Nanobody swaps against an archaeal RelE/ParE family toxin

The target is an archaeal type II toxin-antitoxin system RelE/ParE family toxin: MNYEVHLSSNAYSFLKRLEKGYRTRIIGKLEMLSREPYMKDVKKIAGRKESLFRVRVGPYRILYEVLEEKKVILVIKIDKRSRVYR

The starting binder is a nanobody, numbered sequentially along its chain: QVQLVESGGGLVQAGGSLRLSCAASRRAEGLLTMAWFRQAPGKEREFVAKILWLIGKTTYGDSVKGRFTISRDNAEYLVYLQMDSLKPEDTAVYYCAASYALGFGNRPESYKYWGQGTQVTVSS

This is the structural model for those sequences.
Amino acid sequence: MNYEVHLSSNAYSFLKRLEKGYRTRIIGKLEMLSREPYMKDVKKIAGRKESLFRVRVGPYRILYEVLEEKKVILVIKIDKRSRVYR
Amino acid sequence: QVQLVESGGGLVQAGGSLRLSCAASRRAEGLLTMAWFRQAPGKEREFVAKILWLIGKTTYGDSVKGRFTISRDNAEYLVYLQMDSLKPEDTAVYYCAASYALGFGNRPESYKYWGQGTQVTVSS
């Protein structure tokens, strides 16, 4: 049961600019999320609708939304540190 | 929308080789997954190979592992399928497929864009 993983334009551009090591690690994490979007190490973000989550990969944080009806994960933003709250 | 055009199909003897190409036009930037599928007469489309564009990771169907190699040309938005040690059971129409999603599954439903196919016939 795999969720499709889509990237926002911002997330795509960010990944494209990363050195290959971190890009590979982040895509590996997205593959794990496609099977288990609610893994232990993800955090739900309060104050935004019910489906918004965050997970870490090294110094990077991935902000994503789960569209349960369509079985889609939309990666909204990938950022280093505190900018995820915005 | 992206358009996909396959080429390189033909008739080849068993044990031979062919190289298929798939050219992605328009809006090819942003594609995350490209794949090859094949369909023999009377059968469902079978996954052959895929490549994750951003990292170059490849995945193969069990029936072609070790004989087929998927590769890419990033600058030209081309995807290749090198088919070696061909067998009569490889006879099929080969389709290029693409997705703007990270395609972690191997099912045709994961791909929104398809080429029209190229025939590969392997004679005994």

None of these binders has been made or tested; all structures and binding effects are predictions.

Round 1. How does p.Glu29Asp + p.Lys57Arg + p.Ser110Gly rate as a modification to the starting binder?

Prediction: Beneficial, most likely, and it becomes the parent sequence for further swaps. In CDR1, the shorter Asp29 keeps the salt bridge to target Lys16 but stops packing against target Tyr12. In CDR2, Arg57 preserves the bridge to target Glu31, while CDR3 position 110 still only grazes target Glu4. The pose shifts: binder Leu31 and Gly103 gain backbone hydrogen bonds to target Tyr12 and Asn2 respectively, and binder Leu54 and Phe104 lose some hydrophobic packing. No single swap can be credited.

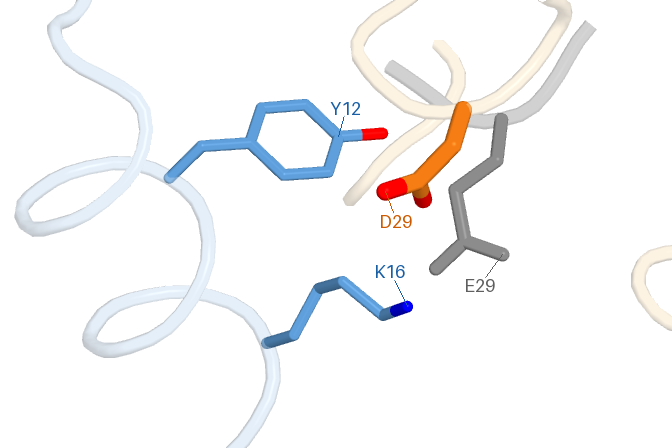
The p.Glu29Asp swap, with the old side chain gray, the new one orange, and target Tyr12 and Lys16 blue. In every panel, a dashed line is a polar contact in that particular model; the discussion ignores those that don't recur across predictions.

Round 2. Claim: p.Gly105Asn binds better than the parent sequence. Agree or disagree?

Prediction: Disagree; it is about equal and is not kept. Neither glycine nor asparagine at this CDR3 position holds a steady contact with the target, which may explain the indifference.

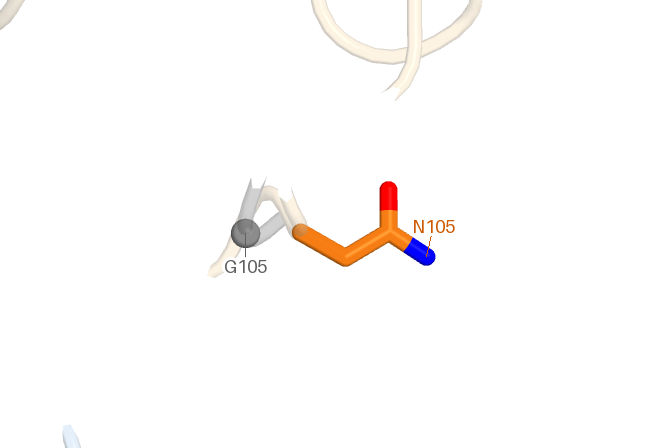
The p.Gly105Asn swap, with no target residue near enough to draw.

Round 3. Is p.Leu102Val harmful or helpful?

Prediction: Harmful, apparently, so leucine stays. In CDR3, Leu102 makes a backbone-to-backbone hydrogen bond with target Val5 and rests against target Val5, Ile27, Leu30 and Glu31. Valine retains only the Val5 interactions, probably because it is too short to reach the helical residues.

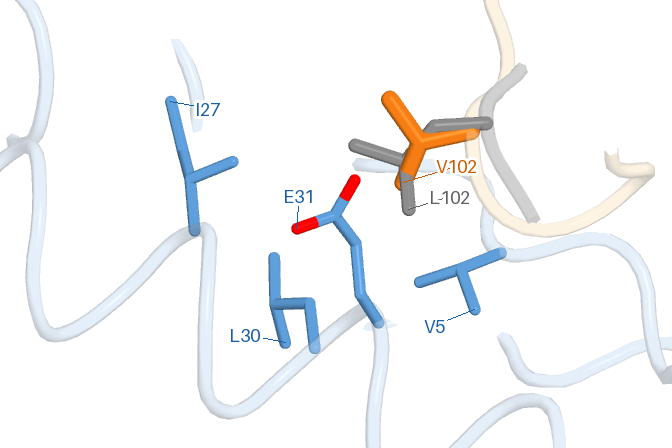
The p.Leu102Val swap beside target Val5, Ile27, Leu30 and Glu31.

Round 4. Could you check whether p.Ala101Arg + p.Gly105Thr binds better than the parent sequence?

Prediction: It is a poorer binder and is dropped. Binder position 101 trades contact with target His6 for packing and a salt bridge with target Glu4, while Thr105 stays unengaged. The binder loses the Asp29 bridge to target Lys16 and the backbone hydrogen bonds from Leu31 and Leu102 to target Tyr12 and Val5. The new charge pair seems not to repay these losses.

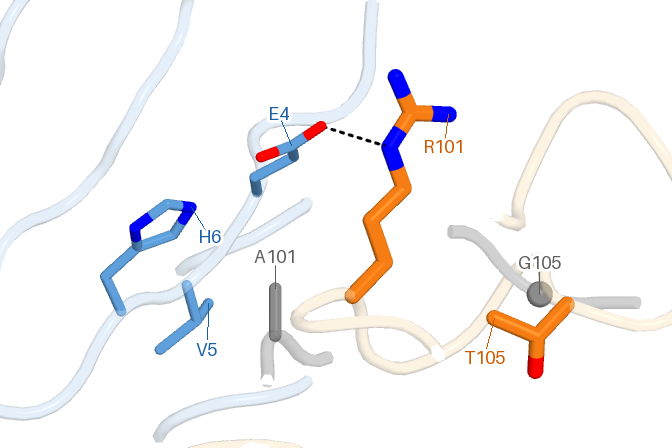
The p.Ala101Arg + p.Gly105Thr swaps with target Glu4, Val5 and His6.

Round 5. How is binding affected by p.Trp53Leu + p.Pro108Asp?

Prediction: Positively, and both swaps join the parent sequence. CDR2 Trp53 only brushes target Tyr12, and Leu53 has no lasting contact; nor does either residue at CDR3 position 108. Target Tyr12 exchanges its hydrogen bond with the backbone of binder Leu31 for one with binder Tyr77. These contacts do not clearly explain the gain.

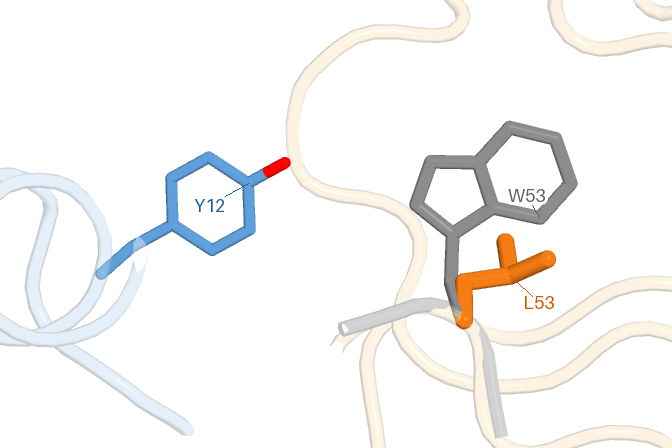
The p.Trp53Leu swap with target Tyr12.

Round 6. How does p.Asp29Trp + p.Phe104His rate as a modification?

Prediction: Neutral, most likely, so the parent sequence stands. Binder Asp29 hydrogen-bonds to target Tyr12 and pairs with target Lys16, whereas tryptophan lies against target Ser9 and Tyr12. In CDR3, His104 retains little of phenylalanine's contact with target Glu4. Binder Ala101 and Leu102 gain packing, and binder Gly30 loses a backbone hydrogen bond. Added packing may offset the lost polar interactions.

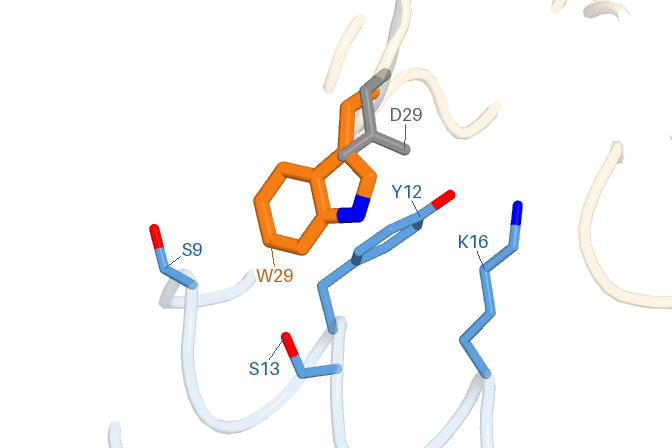
The p.Asp29Trp swap with target Ser9, Tyr12, Ser13 and Lys16.

Round 7. Claim: p.Ala28Ser + p.Ala101Arg + p.Gly103Arg improves on the parent sequence. Agree or disagree?

Prediction: Disagree; it is about equal and is set aside. CDR1 position 28 remains unengaged. Both arginines form salt bridges with target Glu4, though position 103 gives up its backbone hydrogen bond to target Asn2. Binder Phe104 gains packing with target Val5, Ile27 and Leu30. However, binder Tyr77 loses its bond to target Tyr12 and binder Leu102 leaves target Leu30, so gains and losses plausibly cancel.

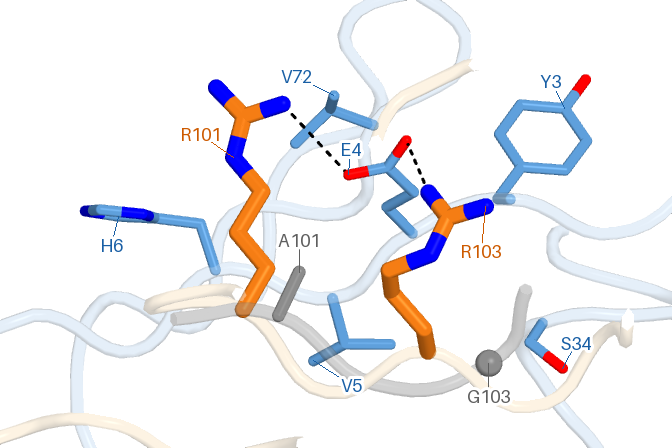
The p.Ala101Arg + p.Gly103Arg swaps among target residues including Glu4, Val5 and His6.

Round 8. Is p.Leu31Tyr + p.Tyr100Phe + p.Glu109Ile harmful or helpful?

Prediction: Harmful, apparently, and none is retained. Before and after, CDR1 position 31 only skims target Tyr12, as CDR3 position 100 does target Val5 and His6. Ile109 loses glutamate's faint contact with target Glu4. The hydrogen bond from binder Tyr77 to target Tyr12 disappears, which may contribute, but the cause is unclear.

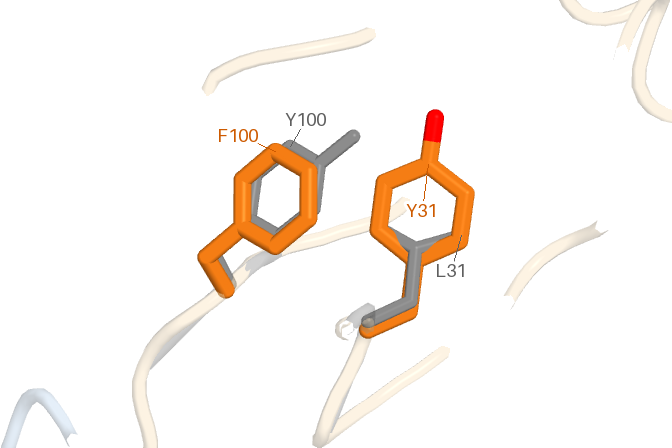
The p.Leu31Tyr + p.Tyr100Phe swaps, with no target residue close enough to show.

Round 9. Could you check whether p.Leu54Tyr + p.Ile55Leu + p.Ala101Asn binds better than the parent sequence?

Prediction: It is a far poorer binder and is discarded. In the parent sequence, CDR2 Leu54 nestles against target Tyr12 and Leu15 and makes a backbone hydrogen bond to target Arg23. Neighbouring Ile55 covers target Arg23, Thr24 and Ile27, and binder Ala101 meets target His6. The variant cannot be placed reliably, so its contacts are unknown. Bulky tyrosine might crowd the helical surface, but any of these swaps could be responsible.

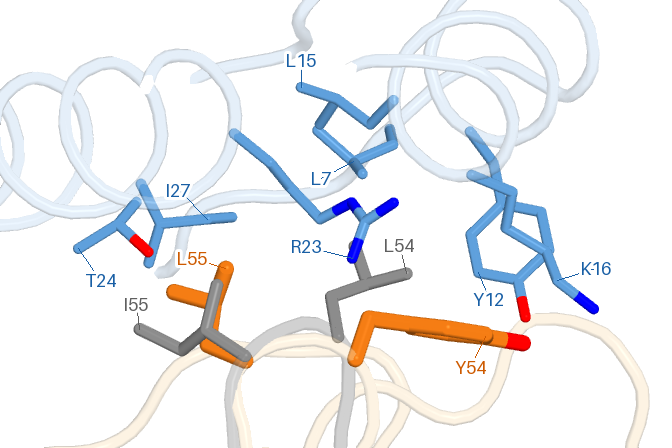
The p.Leu54Tyr + p.Ile55Leu swaps laid onto the earlier pose, with target residues including Tyr12, Leu15, Arg23 and Ile27.

Round 10. How is binding affected by p.Gly103Leu?

Prediction: Positively, and this becomes the parent sequence. Leucine packs against target Glu4, replacing glycine's backbone hydrogen bond to target Asn2. Binder Phe104 now settles onto target Val5, Ile27 and Leu30. Burying this hydrophobic surface may outweigh the loss of the binder's Asp29 salt bridge and of its Leu54 and Tyr77 contacts with target Tyr12.

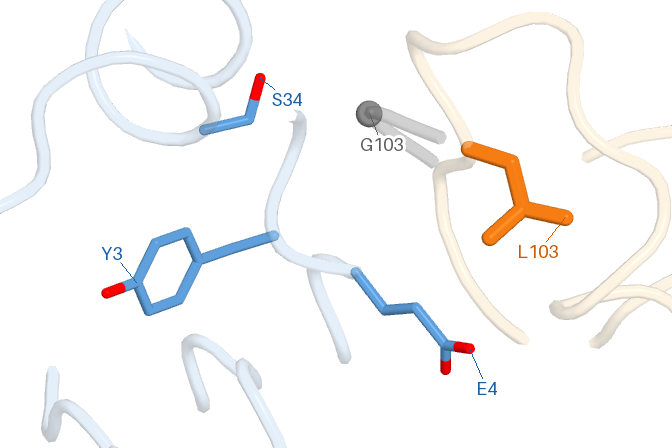
The p.Gly103Leu swap with target Tyr3, Glu4 and Ser34.

Round 11. How does p.Ala101Arg + p.Leu103Lys + p.Gly105Ser rate as a modification?

Prediction: Harmful, most likely, so the parent sequence stays. Arg101 extends alanine's contact with target His6 to target Glu4 and Val5, both it and Lys103 form salt bridges with that glutamate, and Ser105 engages target Asn2. The added contacts do not explain the decline, although stripping water from charged groups can cost more than pairing them returns.

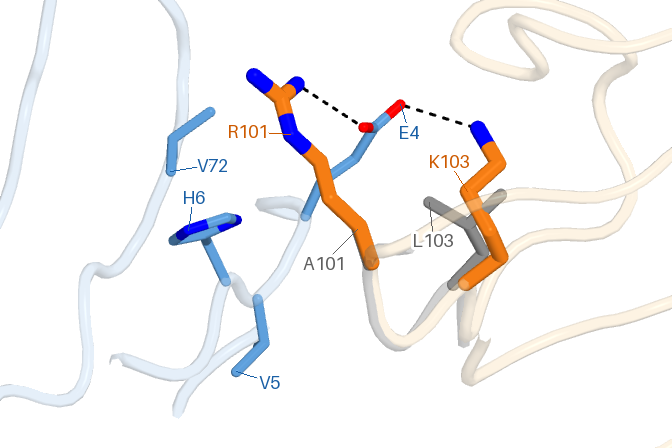
The p.Ala101Arg + p.Leu103Lys swaps with target Glu4, Val5, His6 and Val72.

Round 12. Claim: p.Ile55Gln + p.Leu102Phe binds better than the parent sequence. Agree or disagree?

Prediction: Disagree; it is about equal and is not adopted. Gln55 keeps contact with target Ile27 but not Arg23 or Thr24. Phe102 preserves leucine's interactions and also reaches target Leu7, Leu15 and Leu30, while binder Leu54 gains target Tyr12 and Lys16. This broader packing may compensate for the missing isoleucine.

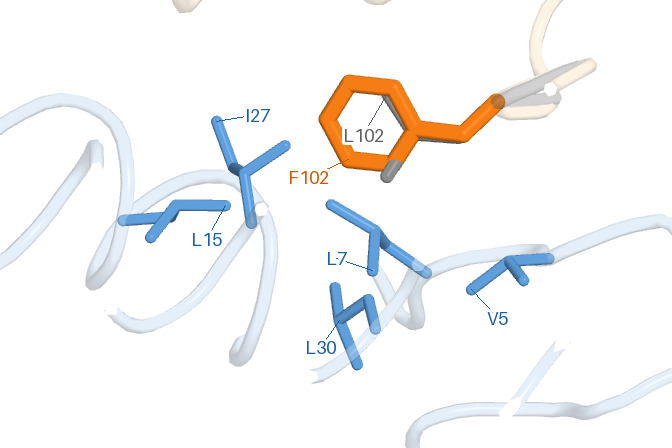
The p.Leu102Phe swap with target Val5, Leu7, Leu15, Ile27 and Leu30.

Round 13. Is p.Leu52Phe + p.Ile55Gln harmful or helpful?

Prediction: Neither, apparently, and the parent sequence is unchanged. CDR2 position 52 loses its light touch on target Ile27, and Gln55 again contacts only that residue. Binder Leu54 gains contact with target Ile27 as binder Leu102 loses it, suggesting that the packing can redistribute.

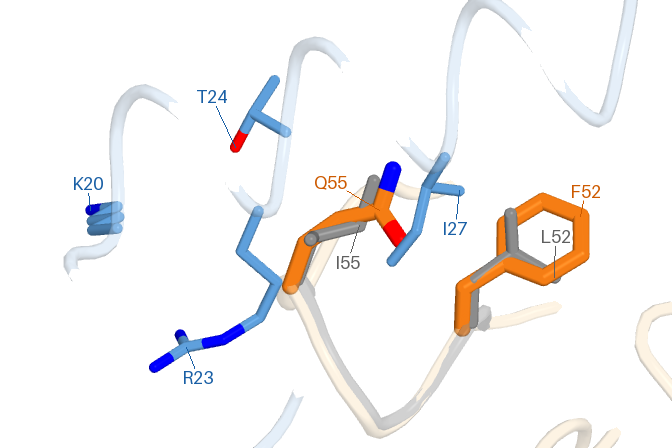
The p.Leu52Phe + p.Ile55Gln swaps with target Lys20, Arg23, Thr24 and Ile27.

Round 14. Could you check whether p.Leu32Ala + p.Asn106Pro binds better than the parent sequence?

Prediction: They are on par, so neither swap is kept. Shortening CDR1 Leu32 removes its packing against target Leu7 and Tyr12, while CDR3 position 106 stays unengaged. Binder Leu102 also leaves target Ile27. Possible compensation comes from binder Leu31, whose backbone bonds to target Tyr12, and binder Leu54, which gains target Tyr12 and Lys16.

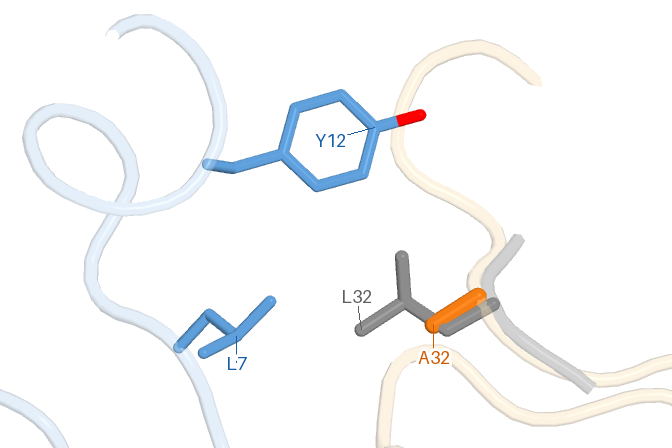
The p.Leu32Ala swap with target Leu7 and Tyr12.

Round 15. How is binding affected by p.Leu32Ser + p.Leu52Phe?

Prediction: It isn't, really, and the parent sequence stands. Ser32 scarcely reaches target Leu7 and Tyr12, and Phe52 has no stable contact. Binder Leu102 loses target Ile27, but binder Leu54 spreads onto target Tyr12, Lys16 and Ile27, perhaps compensating again.

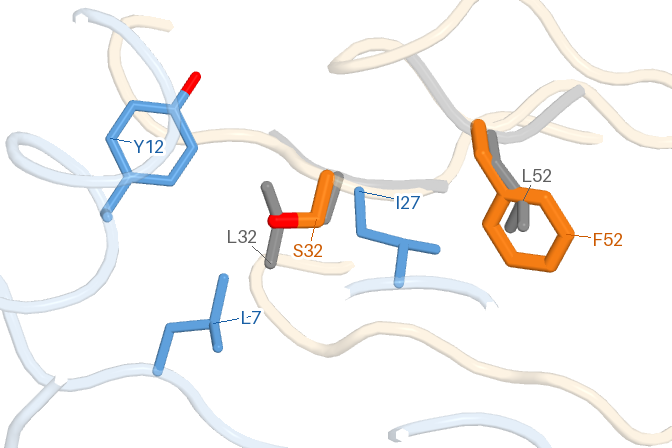
The p.Leu32Ser + p.Leu52Phe swaps with target Leu7, Tyr12 and Ile27.

Round 16. How does p.Arg57Ser + p.Phe104Leu rate as a modification?

Prediction: Very harmful, most likely, and it is discarded. Ser57 loses the salt bridge to target Glu31. Binder Phe104 spans target Val5, Ile27, Leu30, Glu31 and Ser34, whereas leucine holds only Glu31. Binder Leu54 regains target Tyr12, seemingly too little to make up for this. The costs of losing the charge and the aromatic ring cannot be separated.

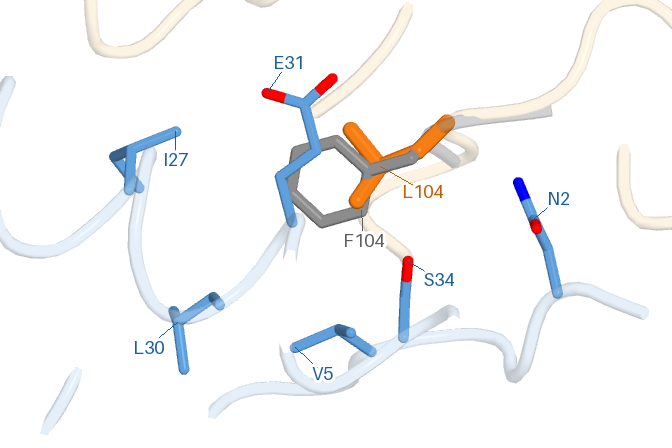
The p.Phe104Leu swap with target Asn2, Val5, Ile27, Leu30, Glu31 and Ser34.

The best design comes from round 10 and carries p.Glu29Asp + p.Trp53Leu + p.Lys57Arg + p.Gly103Leu + p.Pro108Asp + p.Ser110Gly. It is predicted to bind far better than the starting nanobody, with a confidently modelled interface.

Its sequence is: QVQLVESGGGLVQAGGSLRLSCAASRRADGLLTMAWFRQAPGKEREFVAKILLLIGRTTYGDSVKGRFTISRDNAEYLVYLQMDSLKPEDTAVYYCAASYALLFGNRDEGYKYWGQGTQVTVSS

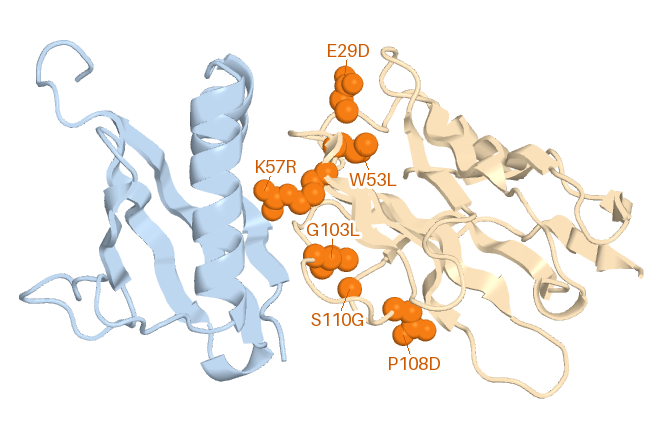
The final complex, with the target pale blue, the binder pale orange and the changed side chains as orange spheres.

Against this target, the predictions favor a hydrophobic CDR3 spanning the target's strand at Val5 and its helix around Ile27. In the binder, that means leucine or possibly phenylalanine at 102, with its backbone bond to target Val5, then leucine at 103 and phenylalanine at 104, beside a small Ala101 on target His6. CDR2 supplies Leu54 and Ile55 against the helices and a positive Arg57 opposite target Glu31. Smaller residues at binder position 32 and glutamine at 55 appear tolerated in the combinations tried.

The predictions disfavor valine at binder position 102, removing the Arg57 charge and Phe104 ring together, and combining Tyr54, Leu55 and Asn101. Variants that add positive charges opposite target Glu4 form salt bridges, yet none is predicted to bind better.